An aspartate sits among aromatic and aliphatic side chains on a helix of bacterial ribose 5-phosphate isomerase B, placing a negative charge beside a greasy patch. That mixed surface was the target for a 70-residue minibinder.

The target sequence: MKIAIAADHAGRELKSYVIDFLTLTNHQVLDYGVAADSSASVDYPDYADIVASEVSTGRCDRGILICGTGIGMCITANKFPGVRAAVVNDEFTARMSRAHNDSNIMCLGSRIVNYQRAIDFVKIWLAAECEEGRHRSRIGKVTAIEKRLSQ

The starting binder: GPTAEELIGAVELMVPHVDKKYAKQARKLLRKLKRAVARGRAADTARYMRQLFQRVREMAESRRRQHEQQ

Here is the predicted structure of the unmutated complex.
Amino acid sequence: MKIAIAADHAGRELKSYVIDFLTLTNHQVLDYGVAADSSASVDYPDYADIVASEVSTGRCDRGILICGTGIGMCITANKFPGVRAAVVNDEFTARMSRAHNDSNIMCLGSRIVNYQRAIDFVKIWLAAECEEGRHRSRIGKVTAIEKRLSQ
Amino acid sequence: GPTAEELIGAVELMVPHVDKKYAKQARKLLRKLKRAVARGRAADTARYMRQLFQRVREMAESRRRQHEQQ
Repeated sequence: MKIAIAADHAGRELKSYVIDFLTLTNHQVLDYGVAADSSASVDYPDYADIVASEVSTGRCDRGILICGTGIGMCITANKFPGVRAAVVNDEFTARMSRAHNDSNIMCLGSRIVNYQRAIDFVKIWLAAECEEGRHRSRIGKVTAIEKRLSQ
Repeated sequence: GPTAEELIGAVELMVPHVDKKYAKQARKLLRKLKRAVARGRAADTARYMRQLFQRVREMAESRRRQHEQQ
């Protein structure tokens, strides 16, 4: 699977372990930073913009965004057409964001989840598939709102 | 930052995916690290952590290069 990943300064270390796990589980990983030596102030929406663009256009299959809480990344990513970003805080939300919501971007908070749990959530999230039936119908309603408002 | 136990847990999720030719050494280092942590041996803990993460990172980098050559 081709996976876009980025983190702000709070998520930088966790991102490196997630990349190792994804690589060892044979995914192609595109790492969009944070830039190690940037003198410019770089904010979480800049990273969410890049990853969400890759997923929205279909250049990547999935995205992973990491900041202190994951919430700001999620808000920003969901501005992009076709993106279904979800904050994952436990095994249940990792599984259900896929099974019920067909999430294509997972958002992690490095200050919320420990590194072992975060890797386990990535494993669960990548293995889970969206359930057919009423969950697909509900996602269709979300998509319809997006299309109506985009004009 | 993460605790030694937290990093051990993360690495345990990765070790099953390490190439077989390196898996024995990785598991050996993981056992040594767990023992050092349990016995409160801070210097050994730091040393085995560095060795184990370096090995896992090297394998990840090697596999990434193989994927790029395909």

All structures and outcomes here were computed by comparing predicted interfaces, and none was measured. In the starting model, the binder's first helix lay across target Y17, F21, L24 and I119, while its third helix ran from that aspartate, target D20, toward target N26. Each variant was made from the best design so far.

Introduced into the starting design, L13→S produced a large predicted loss in binding. In the binder's first helix, L13 had rested against target I119 and D120. Serine is too short and polar to cover that surface in the same way, which may be why the variant could not be placed reliably.

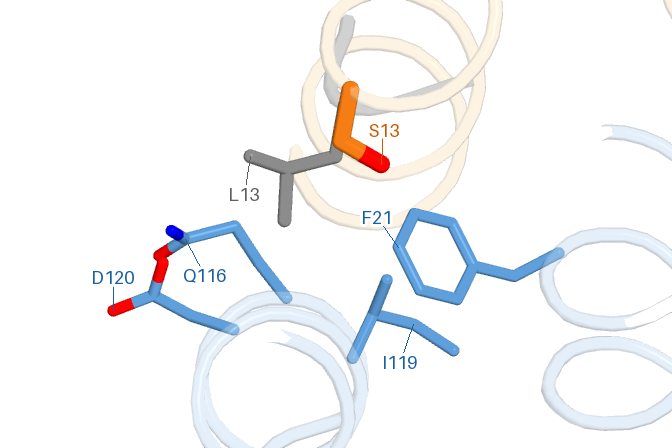
L13→S laid onto the earlier pose near target F21, Q116, I119 and D120, with the old side chain gray, the new one orange and target residues blue. Dashes in these pictures mark polar contacts in a single prediction; a bond that most other predictions lack is treated as absent in the text.

In the E6→K variant, the modelled bond with the target was far weaker than at the start. Binder E6, early in the first helix, had leaned on target N114, and with lysine no convincing complex emerged. The reversed charge is a plausible cause, although E6 had shown no salt bridge with the target.

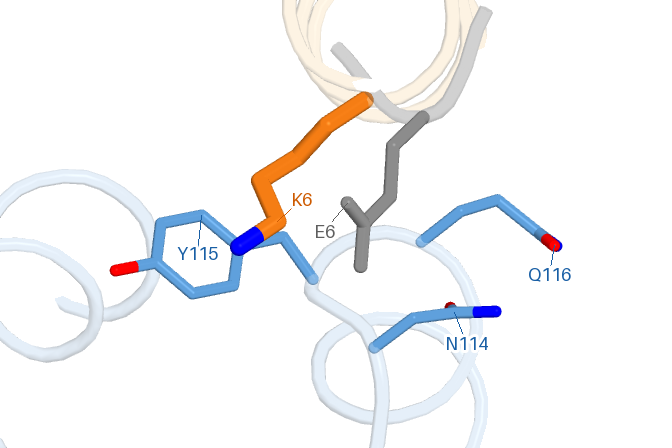
E6→K laid onto the earlier pose, beside target N114, Y115 and Q116.

For the A10→Q variant, expected binding was far weaker than the starting design's. This first-helix alanine had only grazed target Y115, Q116 and I119, yet glutamine left the binder's placement uncertain. A residue with little contact can still occupy a spot too tight for anything larger, as seemed likely here.

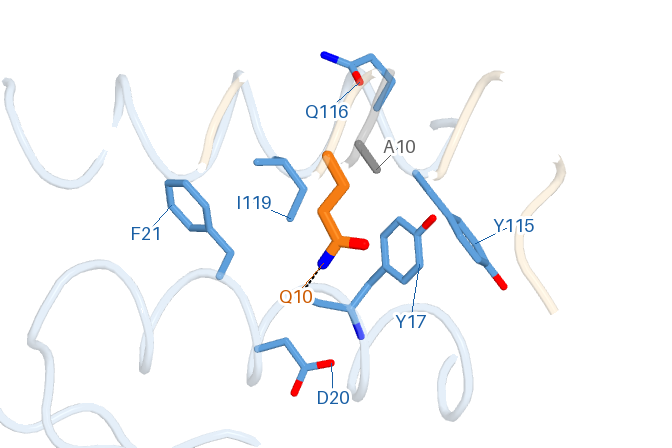
A10→Q among target Y17, Y115, Q116 and I119.

All told, the P2→V variant was predicted to bind more weakly. Proline in the binder's opening loop had sat against target Y115, and the valine version found no dependable position. Proline rings often pair well with aromatic rings and also restrain the backbone, so either property may have been missed.

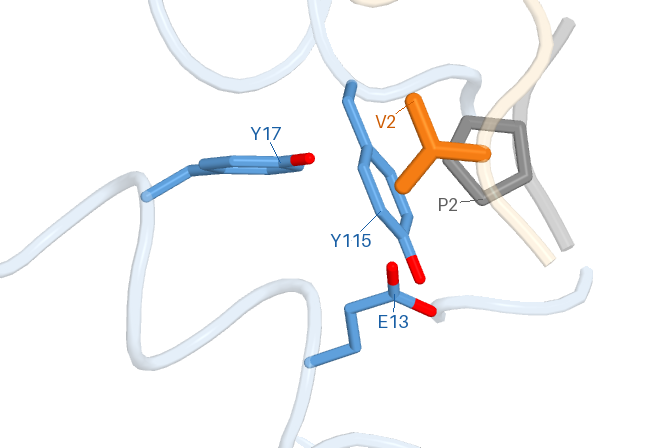
P2→V with target E13, Y17 and Y115.

With H17→G in place, the binder appeared in the model to underperform the starting design. Binder H17, at the end of the first helix, had covered target L24 and T25. Glycine removes the side chain and tends to loosen helices, and either could explain why the docking became doubtful.

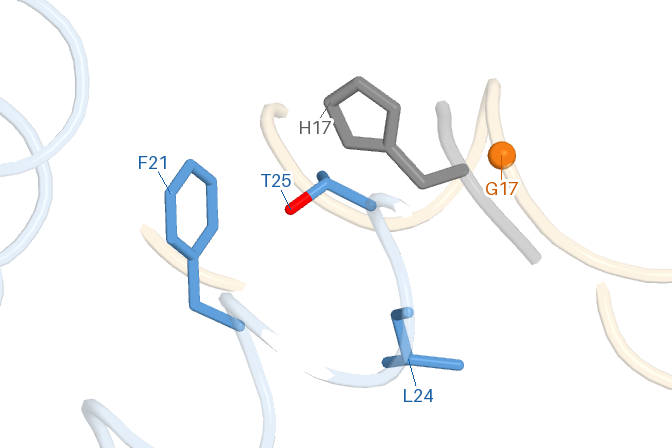
H17→G near target F21, L24 and T25.

Introduced into the still unchanged starting design, L13→N produced a steep drop in computed binding. The leucine's contact with target I119 and D120 again gave way to an unresolved complex. Asparagine is closer to leucine in size than serine is, so the two results together suggested a need for hydrophobic character.

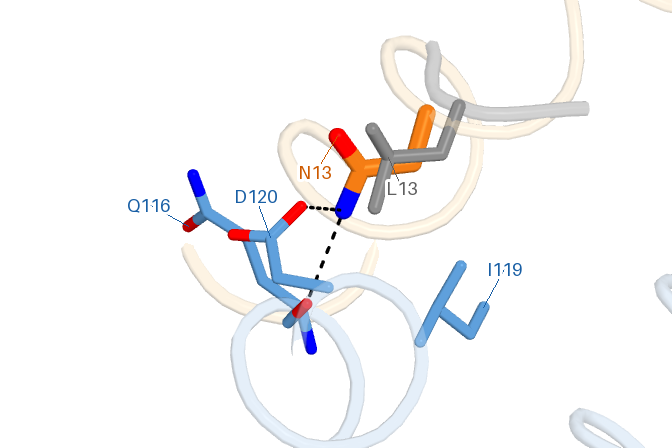
L13→N beside target Q116, I119 and D120.

In the R64→D variant, the predicted bond with the target was weaker. Binder R64, in the third helix, had only brushed target T23, so its contacts hardly explained why the variant lacked a clear binding position. An added negative charge may be unwelcome near the target helix that carries D20.

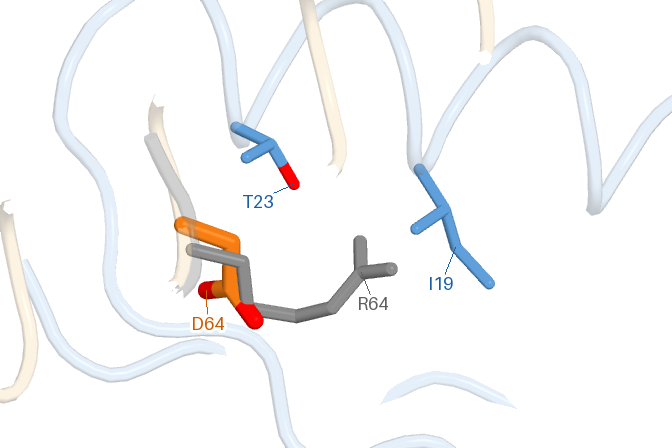
R64→D with target I19 and T23.

For the V18→M variant, expected binding was far stronger than the starting design's. Valine, in the loop after the binder's first helix, had made no consistent contact. Methionine reached target L24, and binder M59 settled against that leucine too. The longer, flexible side chain probably helped bury this hydrophobic spot, and the mutation was carried forward.

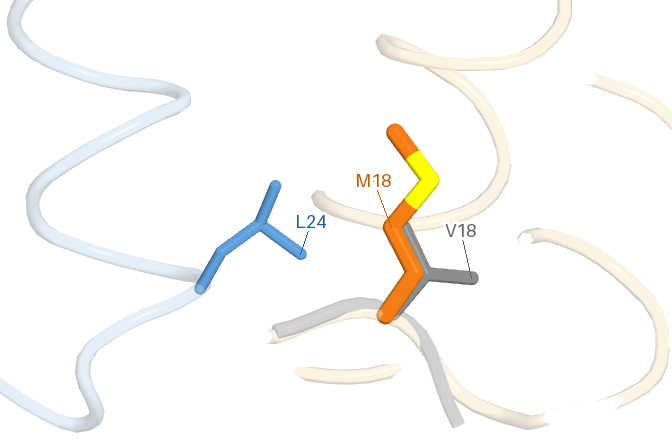
V18→M next to target L24.

All told, the A10→K variant was predicted to bind far more weakly than the best design so far. Where alanine had lightly met target Y115, Q116 and I119, lysine yielded no trustworthy arrangement. Like glutamine, it was probably too long for the space.

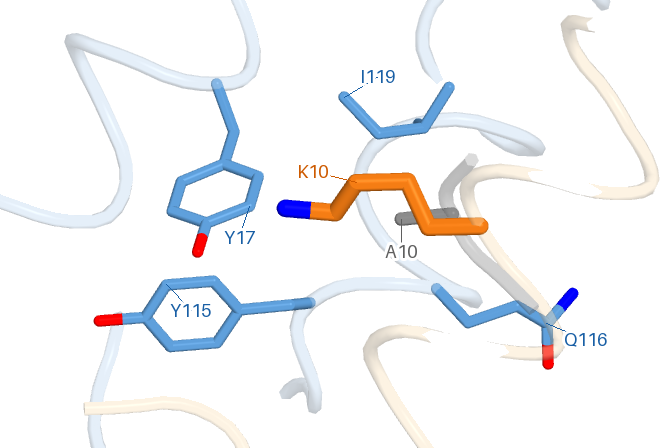
A10→K laid onto the earlier pose, among target Y17, Y115, Q116 and I119.

With A60→L in place, the modelled binder fell far short of the best design so far. This third-helix alanine had nestled against target D20 and T23, and leucine kept both while adding target L24. Elsewhere, binder G1 lost its backbone hydrogen bond to target E13, binder P2 traded target Y17 for E13, and binder M14 came away from target D20. The extra bulk apparently gained local contact at the cost of the wider fit.

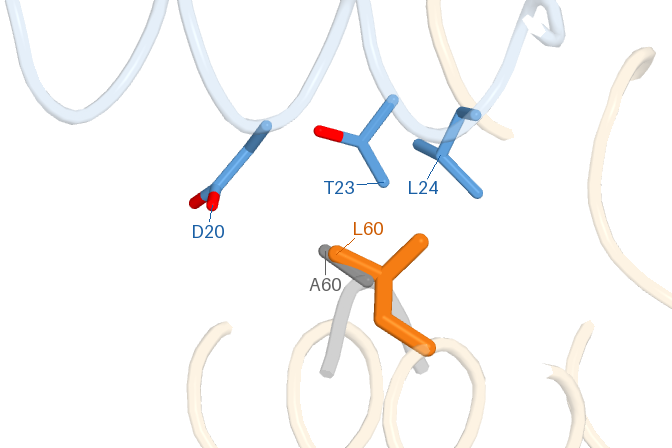
A60→L with target D20, T23 and L24.

Introduced into the best design so far, A10→N produced a large predicted loss in binding. Alanine's light touch on target Y115, Q116 and I119 was replaced by an ill-defined complex. Even this modest enlargement seemed too much, although every replacement tried here was polar, so size and polarity could not be separated.

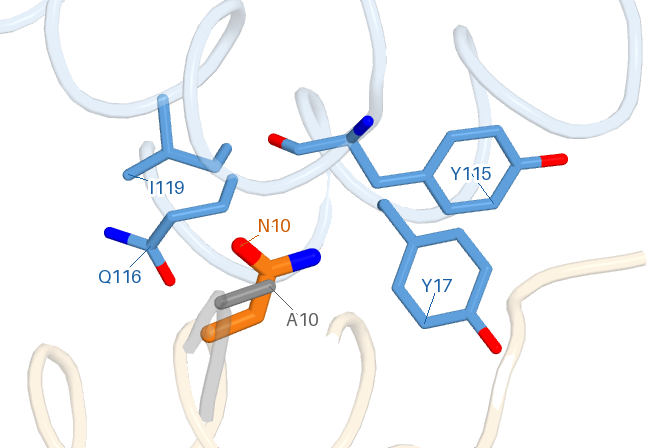
A10→N among target Y17, Y115, Q116 and I119.

In the M14→E variant, the computed bond with the target was far weaker. From the first helix, binder M14 had spanned target Y17, D20, F21, L24 and I119. Glutamate would bury a charge in this largely hydrophobic patch, right beside an aspartate, which probably explains why no reliable docking remained.

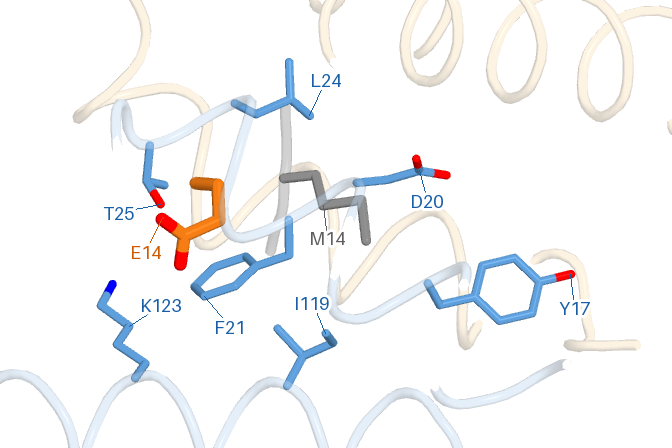
M14→E surrounded by target Y17, D20, F21, L24 and I119.

For the H67→M variant, expected binding was stronger than that of the best design so far. Histidine, late in the binder's third helix, had touched and hydrogen-bonded to target N26. Methionine gave up the bond but lay along both N26 and H27 of the target loop. An exposed hydrogen bond competes with water, so broader contact may have been worth more. The mutation was kept alongside V18→M.

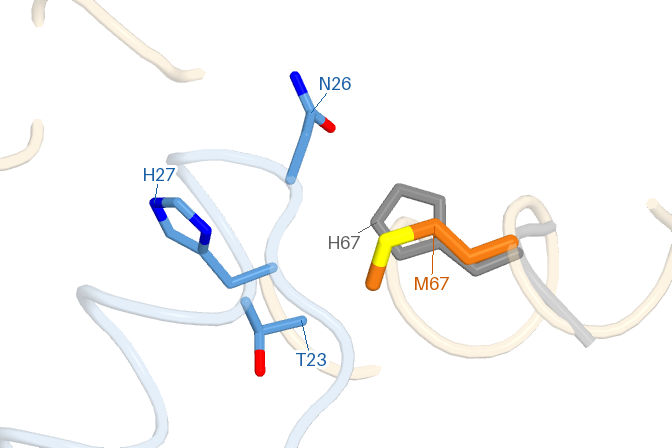
H67→M near target T23, N26 and H27.

All told, the R64→Y variant was predicted to bind far more weakly. Tyrosine skimmed target T23 just as arginine had, while binder V56 lost contact with target D20. Those changes did not readily explain so large a loss. Since aspartate also fared worse here, arginine's positive charge or its preference for helices may have mattered.

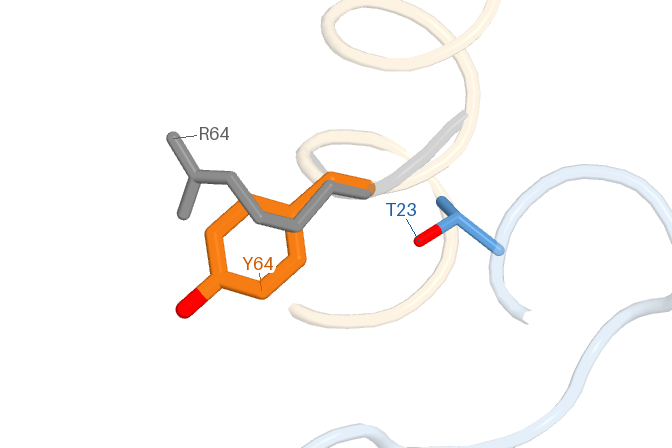
R64→Y beside target T23.

With F53→R in place, the binder appeared in the prediction to outbind the best design so far. The third-helix phenylalanine had rested on target Y17. Arginine preserved that contact, hydrogen-bonded to target S16 and Y17, and formed a salt bridge with target D20, which binder R57 gave up along with its packing there. A long stem with a charged tip seemed well suited to this partly aromatic, partly polar surface, and the mutation was retained.

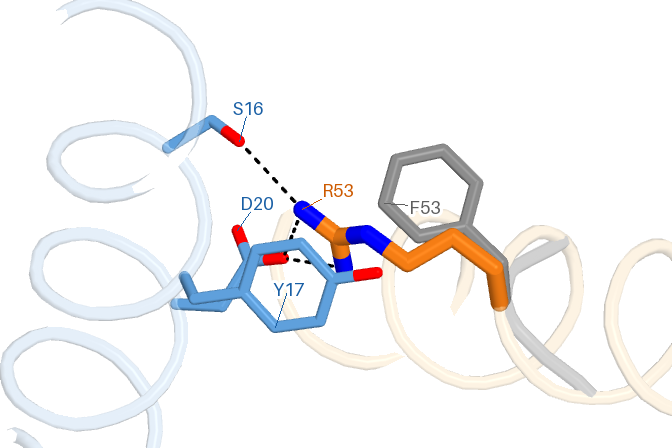
F53→R with target S16, Y17 and D20.

Introduced into that updated design, R57→Y produced essentially no net change in predicted binding. By then, binder R57 in the third helix only grazed target D20, and tyrosine did the same. With binder R53 supplying the salt bridge, there was probably little to lose. The mutation was not carried forward.

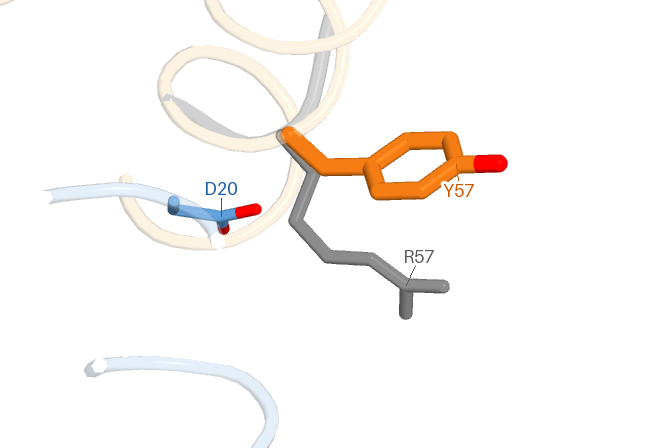
R57→Y beside target D20.

The best design overall was V18→M + H67→M + F53→R, which had a confidently modelled interface and was predicted to bind far more strongly than the start.

Its sequence: GPTAEELIGAVELMVPHMDKKYAKQARKLLRKLKRAVARGRAADTARYMRQLRQRVREMAESRRRQMEQQ

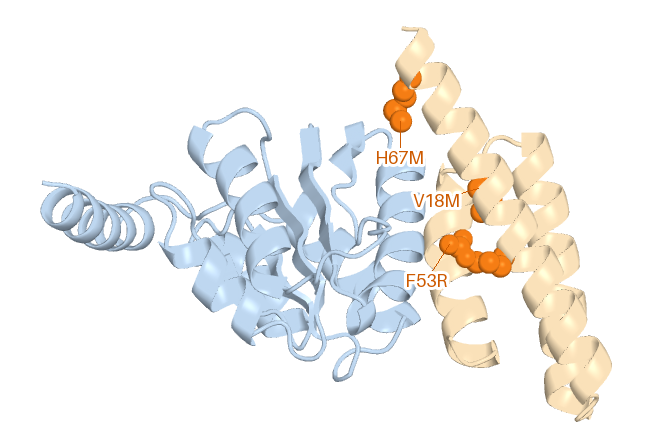
The whole final complex, with the target pale blue, the binder pale orange and the side chains from V18→M + H67→M + F53→R as orange spheres.

For this target, the predictions favored a hydrophobic center, with binder L13 against target I119, binder M14 across target Y17, F21, L24 and I119, and binder M18 long enough to join M59 on target L24. Beside that center, they favored an arginine at binder position 53 to engage target S16, Y17 and D20 together. At the edges, they preferred binder P2 and E6 near target Y115 and N114, binder H17 over target L24 and T25, and binder M67 along target N26 and H27.

They also favored keeping the small alanines at binder positions 10 and 60 and the arginine at 64, while position 57 tolerated tyrosine once R53 was present. The changes to avoid in the binder were polar or charged side chains at 13 and 14, a reversed charge at 6, glycine at 17, and added bulk where its helices lay close to the target.